Student: The target is large ribosomal subunit protein uL23: MSWDVIKHPHVTEKAMNDMDFQNKLQFAVDDRASKGEVADAVEEQYDVTVEQVNTQNTMDGEKKAVVRLSEDDDAQEVASRIGVF

The starting design is an antibody Fv: VH: QVQLVQSGAEVKKPGSSVKVSCKASGYDFTKYLTSWVRQAPGQGLEYLGIIFPPFDATQYNEKFKGRVTITADKSTSTAYMELSSLRSEDTAVYYCARWDPSKKNDDDDFDVWGQGTMVTVSS VL: DVVMTQSPLSLPVTLGQPASISCRSSQSLKVSTGTGLLYWFQQRPGQSPRRLIYKASNRDSGVPDRFSGSGSGTDFTLKISRVEAEDVGVYYCMQIFQAQRTFGQGTKLEIK

Predicted starting complex, target first:
Amino acid sequence: MSWDVIKHPHVTEKAMNDMDFQNKLQFAVDDRASKGEVADAVEEQYDVTVEQVNTQNTMDGEKKAVVRLSEDDDAQEVASRIGVF
Amino acid sequence: QVQLVQSGAEVKKPGSSVKVSCKASGYDFTKYLTSWVRQAPGQGLEYLGIIFPPFDATQYNEKFKGRVTITADKSTSTAYMELSSLRSEDTAVYYCARWDPSKKNDDDDFDVWGQGTMVTVSS
Amino acid sequence: DVVMTQSPLSLPVTLGQPASISCRSSQSLKVSTGTGLLYWFQQRPGQSPRRLIYKASNRDSGVPDRFSGSGSGTDFTLKISRVEAEDVGVYYCMQIFQAQRTFGQGTKLEIK
């Protein structure tokens, strides 16, 4: 598993709302990472199934990934394992 | 073999600071959380905070009002906990522990605790 | 903060008999999949704590099957089907539902 795809989670109010209400997690990711590479890294790192990845560039030159988990996974449970939300 | 080895016991005066180290071996330090927990003599366990080294991401117990700082050195696989403005009630054994944020299955997903570091705060 | 309340705080048990420890949280620890985000730890005399149960009911590696955890929501139970001498120690529950993790007060299990 490559940690250099996923840089860190985002813990903004928007990210917390996405987690609580849409089963989504937000990460800063390597700007070279494809949506598929992000999905693979999240699935491998957190033992979940990813339904969708959306990415956007931020003004800091970072790439932000919004990752929606399958119905069989809970973003709050993953956040609790990360321990910093 | 997987282990966490903490620095030795400390005797401190009120108002000073202490920094306890926790060196990991036998596993990839960057794939696990390292948390800090303390236990005053004859008392229960108290959570201090946690660090996830790849992200330098931390979370602290608000009870300590910013007196606790947790850091990690990935090159030496060592976590640190610093507690400032020490008081007599900070006398406790301080533990580091590894917790797995990733896979939720199989026998390889158990926690590991350091041996504990006694910190005594006395005048 | 999520307050974790254990009972009893002291539990004398006869060897070979069952033991049951209760842990109640001030709010639900259940996520949308039904999982309760509660851990159980054992601390034998003079030793570091050891995780027994993760996510309410899953035994950690090397934990004997006489230990079982149950519960969801706010009420959780750790059971020992037949207490052995090596089970002496203090048992703690801990919630991981909020980032600021909190422990119960501990339950001291002793052989009477």

How does it sit?

Tutor: Every structure and outcome here is predicted, with no binding measurements involved. Numbering is sequential along each chain; binder residues carry VH or VL, and unlabelled residues are the target's. VH Phe55 rests on the strand from Lys7 to Pro9, with VH Leu33 against Ile82 and VH Ala57 against Val84. VL covers the acidic stretch of Asp73, Asp74 and Glu77 and reaches Ser80.

Student: In CDR-L1, VL Ser32 hydrogen-bonds to Asp74 through both side chain and backbone. What does S32R do?

Tutor: Predicted affinity increases greatly, and this mutant becomes the incumbent. Arginine keeps the backbone bond, forms salt bridges with Glu71 and Asp74, and hydrogen-bonds to the backbones of Glu71 and Asp73. A long, positive side chain probably suits this acidic loop, reaching groups that serine cannot.

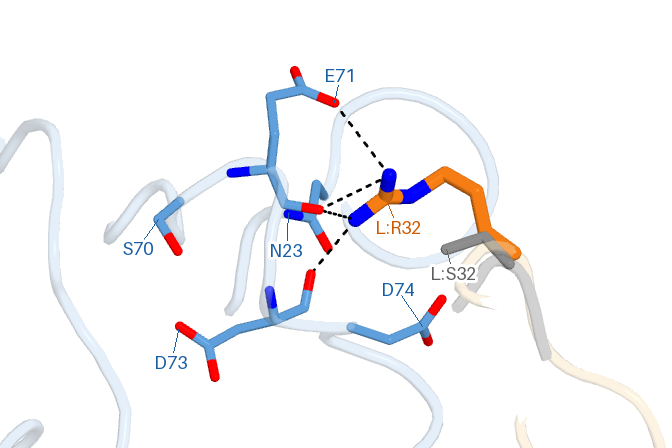
VL S32R with target Glu71, Asp73 and Asp74, showing the old side chain in gray, the new in orange and target residues in blue. The close-ups each come from a single predicted structure, whose polar contacts are dashed; the text follows the consensus of the predictions, so the two can differ.

Student: VH Phe52, in CDR-H2, only grazes Tyr46 and Ile82. What about F52Y?

Tutor: Predicted binding is improved, so the edit is carried forward. Tyrosine hydrogen-bonds to Tyr46 and lies against Ile82 and Val84, while VH Lys104 gains a salt bridge with Asp73. The added hydroxyl may anchor a previously loose ring.

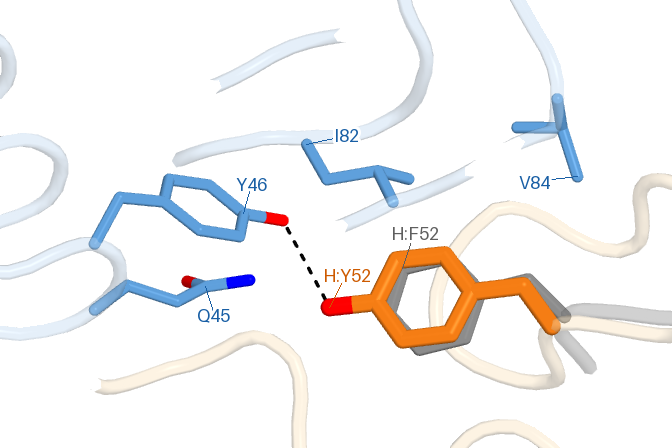
VH F52Y with target Tyr46, Ile82 and Val84.

Student: VH Ser102, in CDR-H3, brushes Gln45, Tyr46, Asp47 and Arg81. How does S102Y fare?

Tutor: This mutant is predicted to bind much more weakly than the incumbent. The ring meets Trp3, Gln45 and Tyr46, and the backbone bonds to Arg81, but VH Tyr52 loses Val84, VH Phe55 loses Phe27, and VL Ile96 loses a backbone bond to Ser80. Accommodating the bulk may shift the other loops.

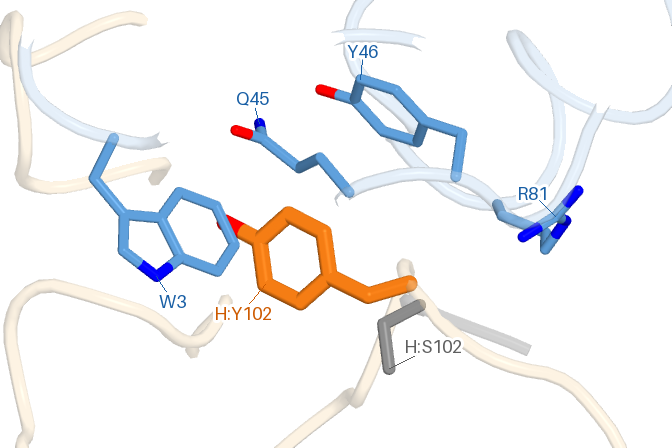
VH S102Y with target Trp3, Gln45, Tyr46 and Arg81.

Student: VH Ala57 sits against Val84. What happens with A57M?

Tutor: Predicted affinity decreases sharply, and alanine stays. Methionine reaches Pro9 and Val11 as well as Val84, but VH Ile50 comes away from Gly83 and Val84, and VH Tyr52 from Val84. The longer side chain seems to crowd its neighbours off the target.

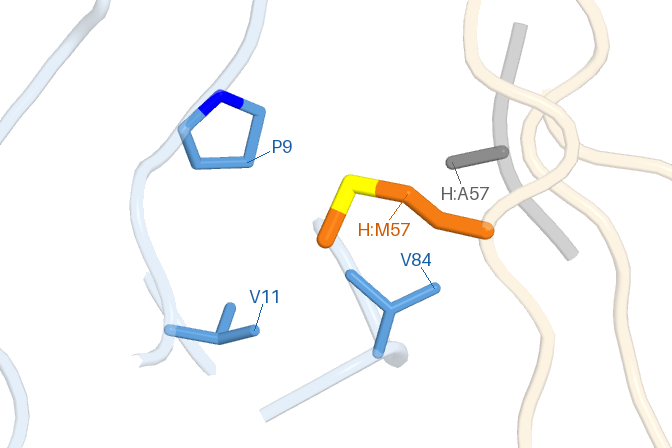
VH A57M with target Pro9, Val11 and Val84.

Student: VH Phe55 now touches Ile6, Lys7, His8, Pro9, Phe27 and Ile82. And F55S?

Tutor: That edit is predicted to be strongly deleterious. Serine retains only His8, and VH Tyr52 picks up His8 and Pro9 while losing its bond to Tyr46. A small polar residue probably cannot cover the surface that the ring buries.

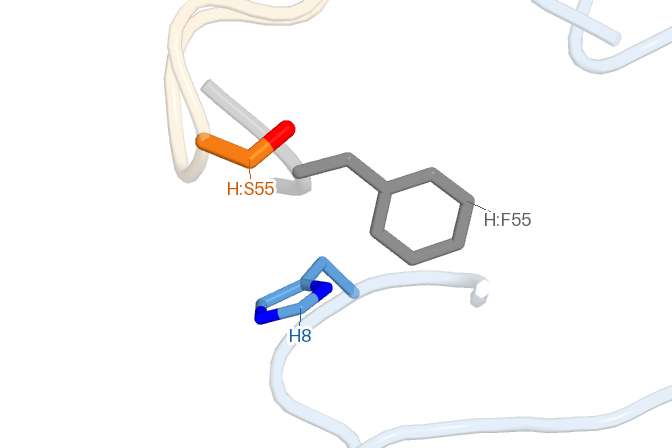
VH F55S with target His8, the old binder laid onto the new pose.

Student: VH Tyr52 bonds to Tyr46 and contacts Ile82 and Val84. What follows from Y52A?

Tutor: Predicted binding is reduced, so tyrosine remains. Alanine scarcely reaches Ile82 and Val84, the hydrogen bond is gone, and VH Leu33 and VH Ile50 lose their packing nearby. The tyrosine appears to support this whole patch.

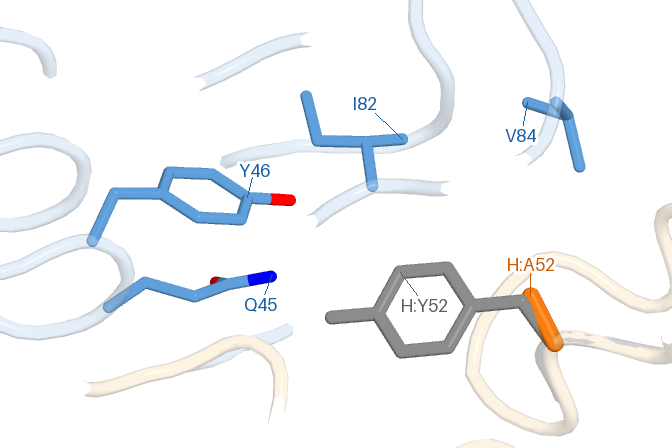
VH Y52A with target Tyr46, Ile82 and Val84.

Student: In CDR-L3, VL Arg101 hydrogen-bonds to the backbone of Ser80. What does R101W give?

Tutor: A large decrease in predicted affinity. The mutant has no reliably modelled pose, so contacts cannot explain the result. Possibly the rigid indole cannot reproduce arginine's reach to that backbone.

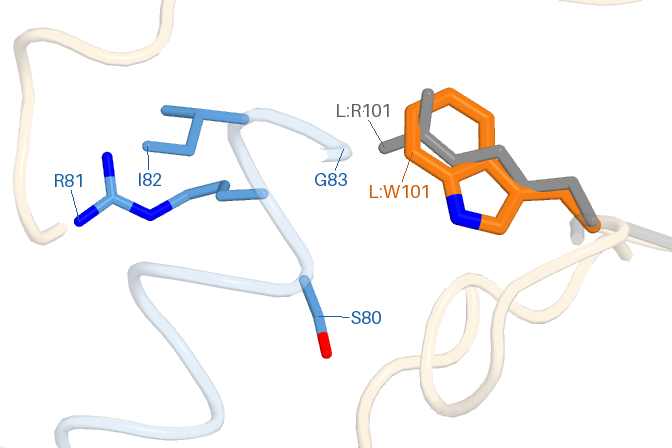
VL R101W with target Ser80, Arg81, Ile82 and Gly83.

Student: VH Pro54 makes only glancing contact with Lys7 and Gln45. How about P54Y?

Tutor: The mutant is predicted to bind more tightly and becomes the incumbent. Tyrosine lies against Gln45 and hydrogen-bonds to it and to the backbone of Ile6. These gains apparently outweigh the packing that VH Ile50 and VH Tyr52 lose around Val84.

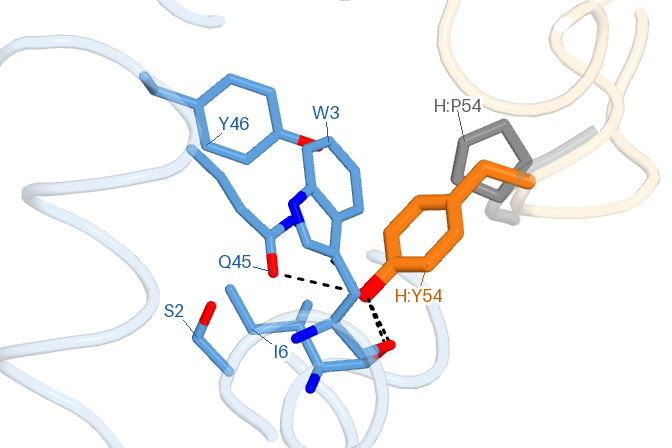
VH P54Y with target Ile6, Gln45 and Tyr46.

Student: VH Phe55 still covers Ile6 through Pro9, plus Ile82. What does F55Y change?

Tutor: Predicted binding is essentially unchanged, and the incumbent keeps phenylalanine. The new ring still covers Ile6 through Pro9 and adds hydrogen bonds to Gln45 and Tyr46, but VH Tyr54 loses its own bond to Gln45 and VH Leu33 leaves Ile82. Gains and losses probably cancel.

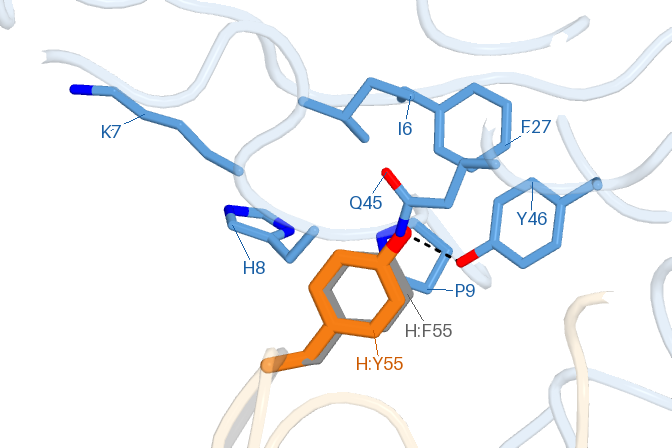
VH F55Y with target Ile6 through Pro9, Gln45 and Tyr46.

Student: VH Ser102 still skims Gln45, Tyr46, Asp47 and Arg81. How does S102Y behave with VH Tyr54 present?

Tutor: Predicted affinity decreases here too, though less steeply. Tyrosine contacts Gln45 and Tyr46 and bonds to Arg81 through its backbone, while VH Lys104 loses its packing against Asp47. In both settings, the ring seems to gain contacts at other residues' expense.

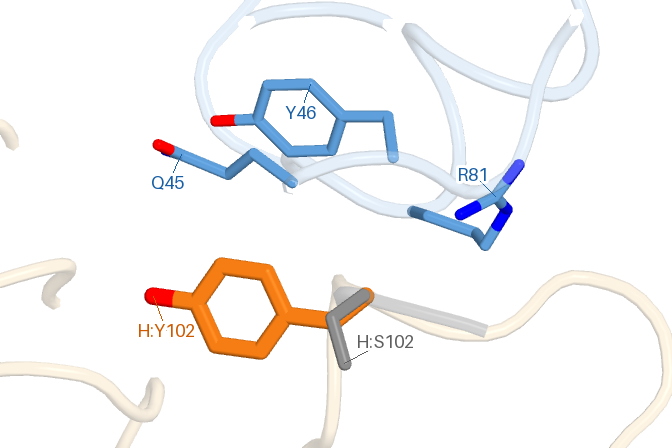
VH S102Y with target Gln45, Tyr46 and Arg81.

Student: VH Tyr52 now bonds to Tyr46 and leans on Ile82. What about Y52R?

Tutor: Predicted binding is greatly reduced. The modelled placement is too uncertain to read contacts from. Taken with phenylalanine and alanine, this suggests that the site prefers a ring and a hydroxyl together.

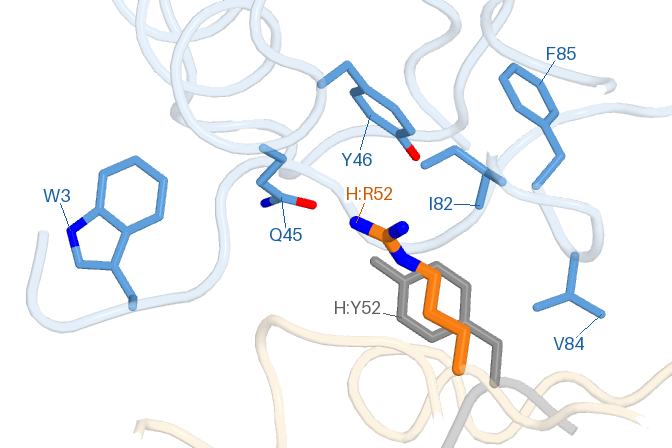
VH Y52R with target Tyr46, Ile82 and Val84.

Student: VL Phe97, in CDR-L3, lies against Gln76 and bonds to it through its backbone. And F97Y?

Tutor: The edit is predicted to be neutral and is not carried forward. Tyrosine preserves both interactions, and its hydroxyl apparently finds no target partner.

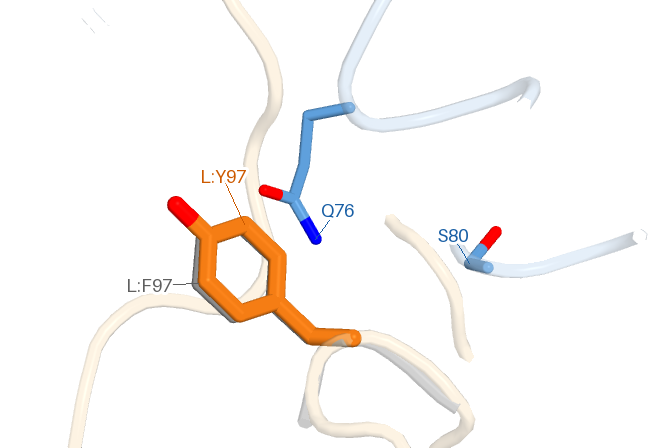
VL F97Y with target Gln76 and Ser80.

Student: Back at VL Arg101, with its bond to the Ser80 backbone, what does R101S do?

Tutor: Predicted affinity decreases greatly. Serine makes no lasting target contact, VL Ile96 leaves Ser80, and VH Lys104 loses its salt bridge, although VH Lys103 gains contact with Asp47 and Arg81. Since both small and bulky replacements are costly, arginine's long reach to the backbone probably helps position the Fv.

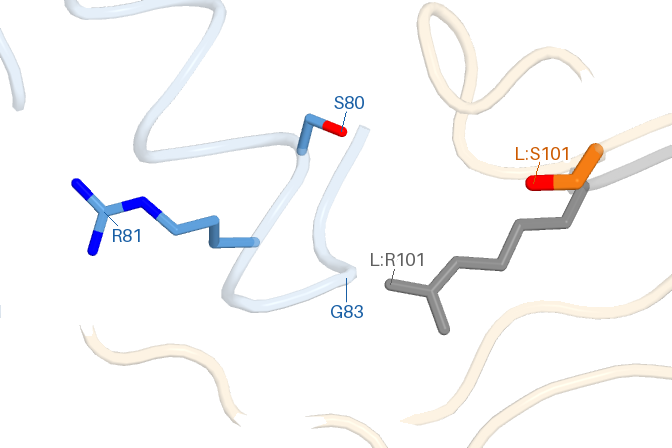
VL R101S with target Ser80, Arg81 and Gly83.

Student: VH Leu33, in CDR-H1, touches Ile82. How does L33V compare?

Tutor: Predicted binding is about unchanged, so leucine stays. Valine still reaches Ile82, VH Ile50 regains Gly83 and Val84, and VH Phe55 regains Phe27, while VL Phe97 loses its packing against Gln76. Either aliphatic side chain seems sufficient.

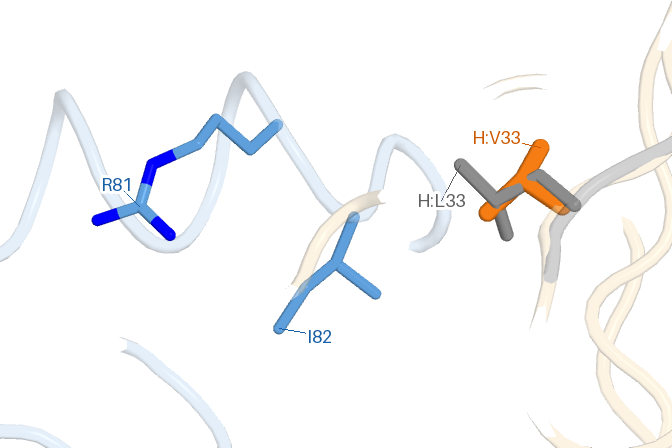
VH L33V with target Arg81 and Ile82.

Student: VH Lys104, in CDR-H3, forms a salt bridge with Asp73 and meets Asp47 through packing and a backbone bond. What about K104Y?

Tutor: This mutant is predicted to bind more weakly. Tyrosine gives up those interactions to rest against Arg81, and VL Lys55 loses its packing against Glu77. A neutral ring is probably a poor substitute for a positive charge among these aspartates.

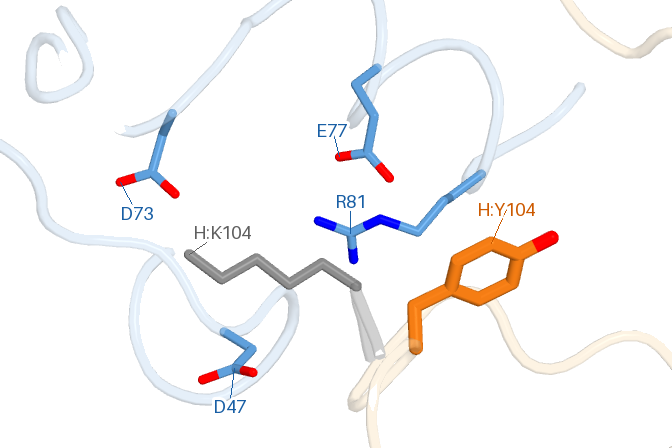
VH K104Y with target Asp47, Asp73, Glu77 and Arg81.

Student: And K104E, replacing that same VH lysine beside Asp47 and Asp73?

Tutor: It is also predicted to be deleterious, and lysine stays. Glutamate touches Arg81 but brings a negative charge near Glu77. Repulsion may contribute, though losing the Asp47 and Asp73 contacts is the likelier shared cause for both replacements.

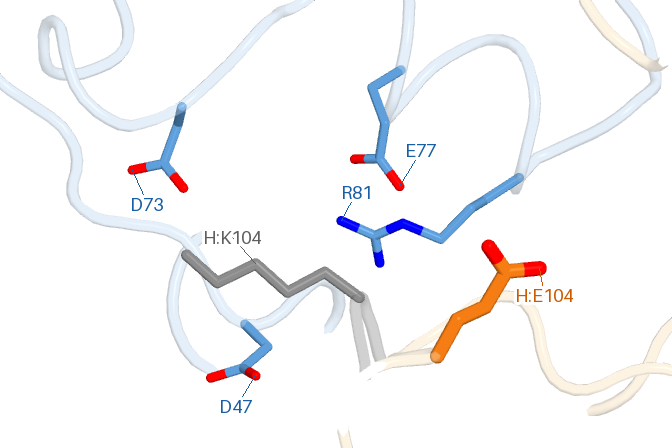
VH K104E with target Asp47, Asp73, Glu77 and Arg81.

Student: Which design ranks highest overall?

Tutor: The incumbent carrying VL S32R, VH F52Y and VH P54Y: VH: QVQLVQSGAEVKKPGSSVKVSCKASGYDFTKYLTSWVRQAPGQGLEYLGIIYPYFDATQYNEKFKGRVTITADKSTSTAYMELSSLRSEDTAVYYCARWDPSKKNDDDDFDVWGQGTMVTVSS VL: DVVMTQSPLSLPVTLGQPASISCRSSQSLKVRTGTGLLYWFQQRPGQSPRRLIYKASNRDSGVPDRFSGSGSGTDFTLKISRVEAEDVGVYYCMQIFQAQRTFGQGTKLEIK

It is predicted to bind much more tightly than the starting design, and its interface is modelled with confidence.

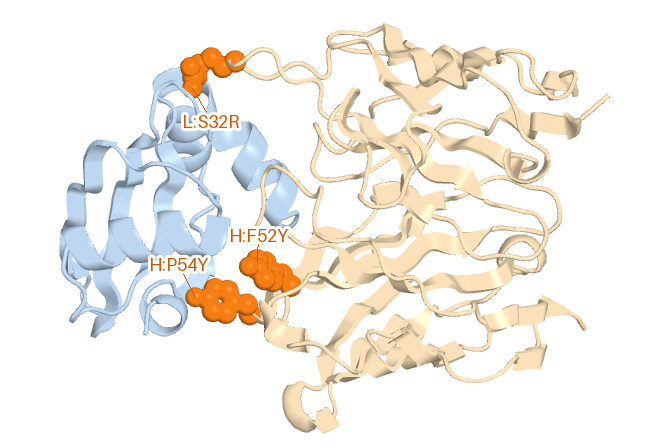
The whole final complex, with the target pale blue, the binder pale orange and side chains that differ from the start as orange spheres.

Student: What does this target want from a binder?

Tutor: The predictions favor long, positive side chains facing the acidic loop from Glu71 to Asp74, namely VL Arg32 and VH Lys104, with VL Arg101 reaching the Ser80 backbone. In CDR-H2 they favor aromatic rings: VH Tyr52 bonding to Tyr46, VH Tyr54 linking Ile6 and Gln45, and phenylalanine or tyrosine at VH 55 covering Ile6 through Pro9. Conservative edits at VH 33 and VL 97 are tolerated.

They also favor keeping VH Ala57 and VH Ser102 small, since the larger residues tried there add local contacts but lose others. Avoid stripping the rings from VH 52 or VH 55, replacing VL Arg101, or removing the positive charge at VH 104.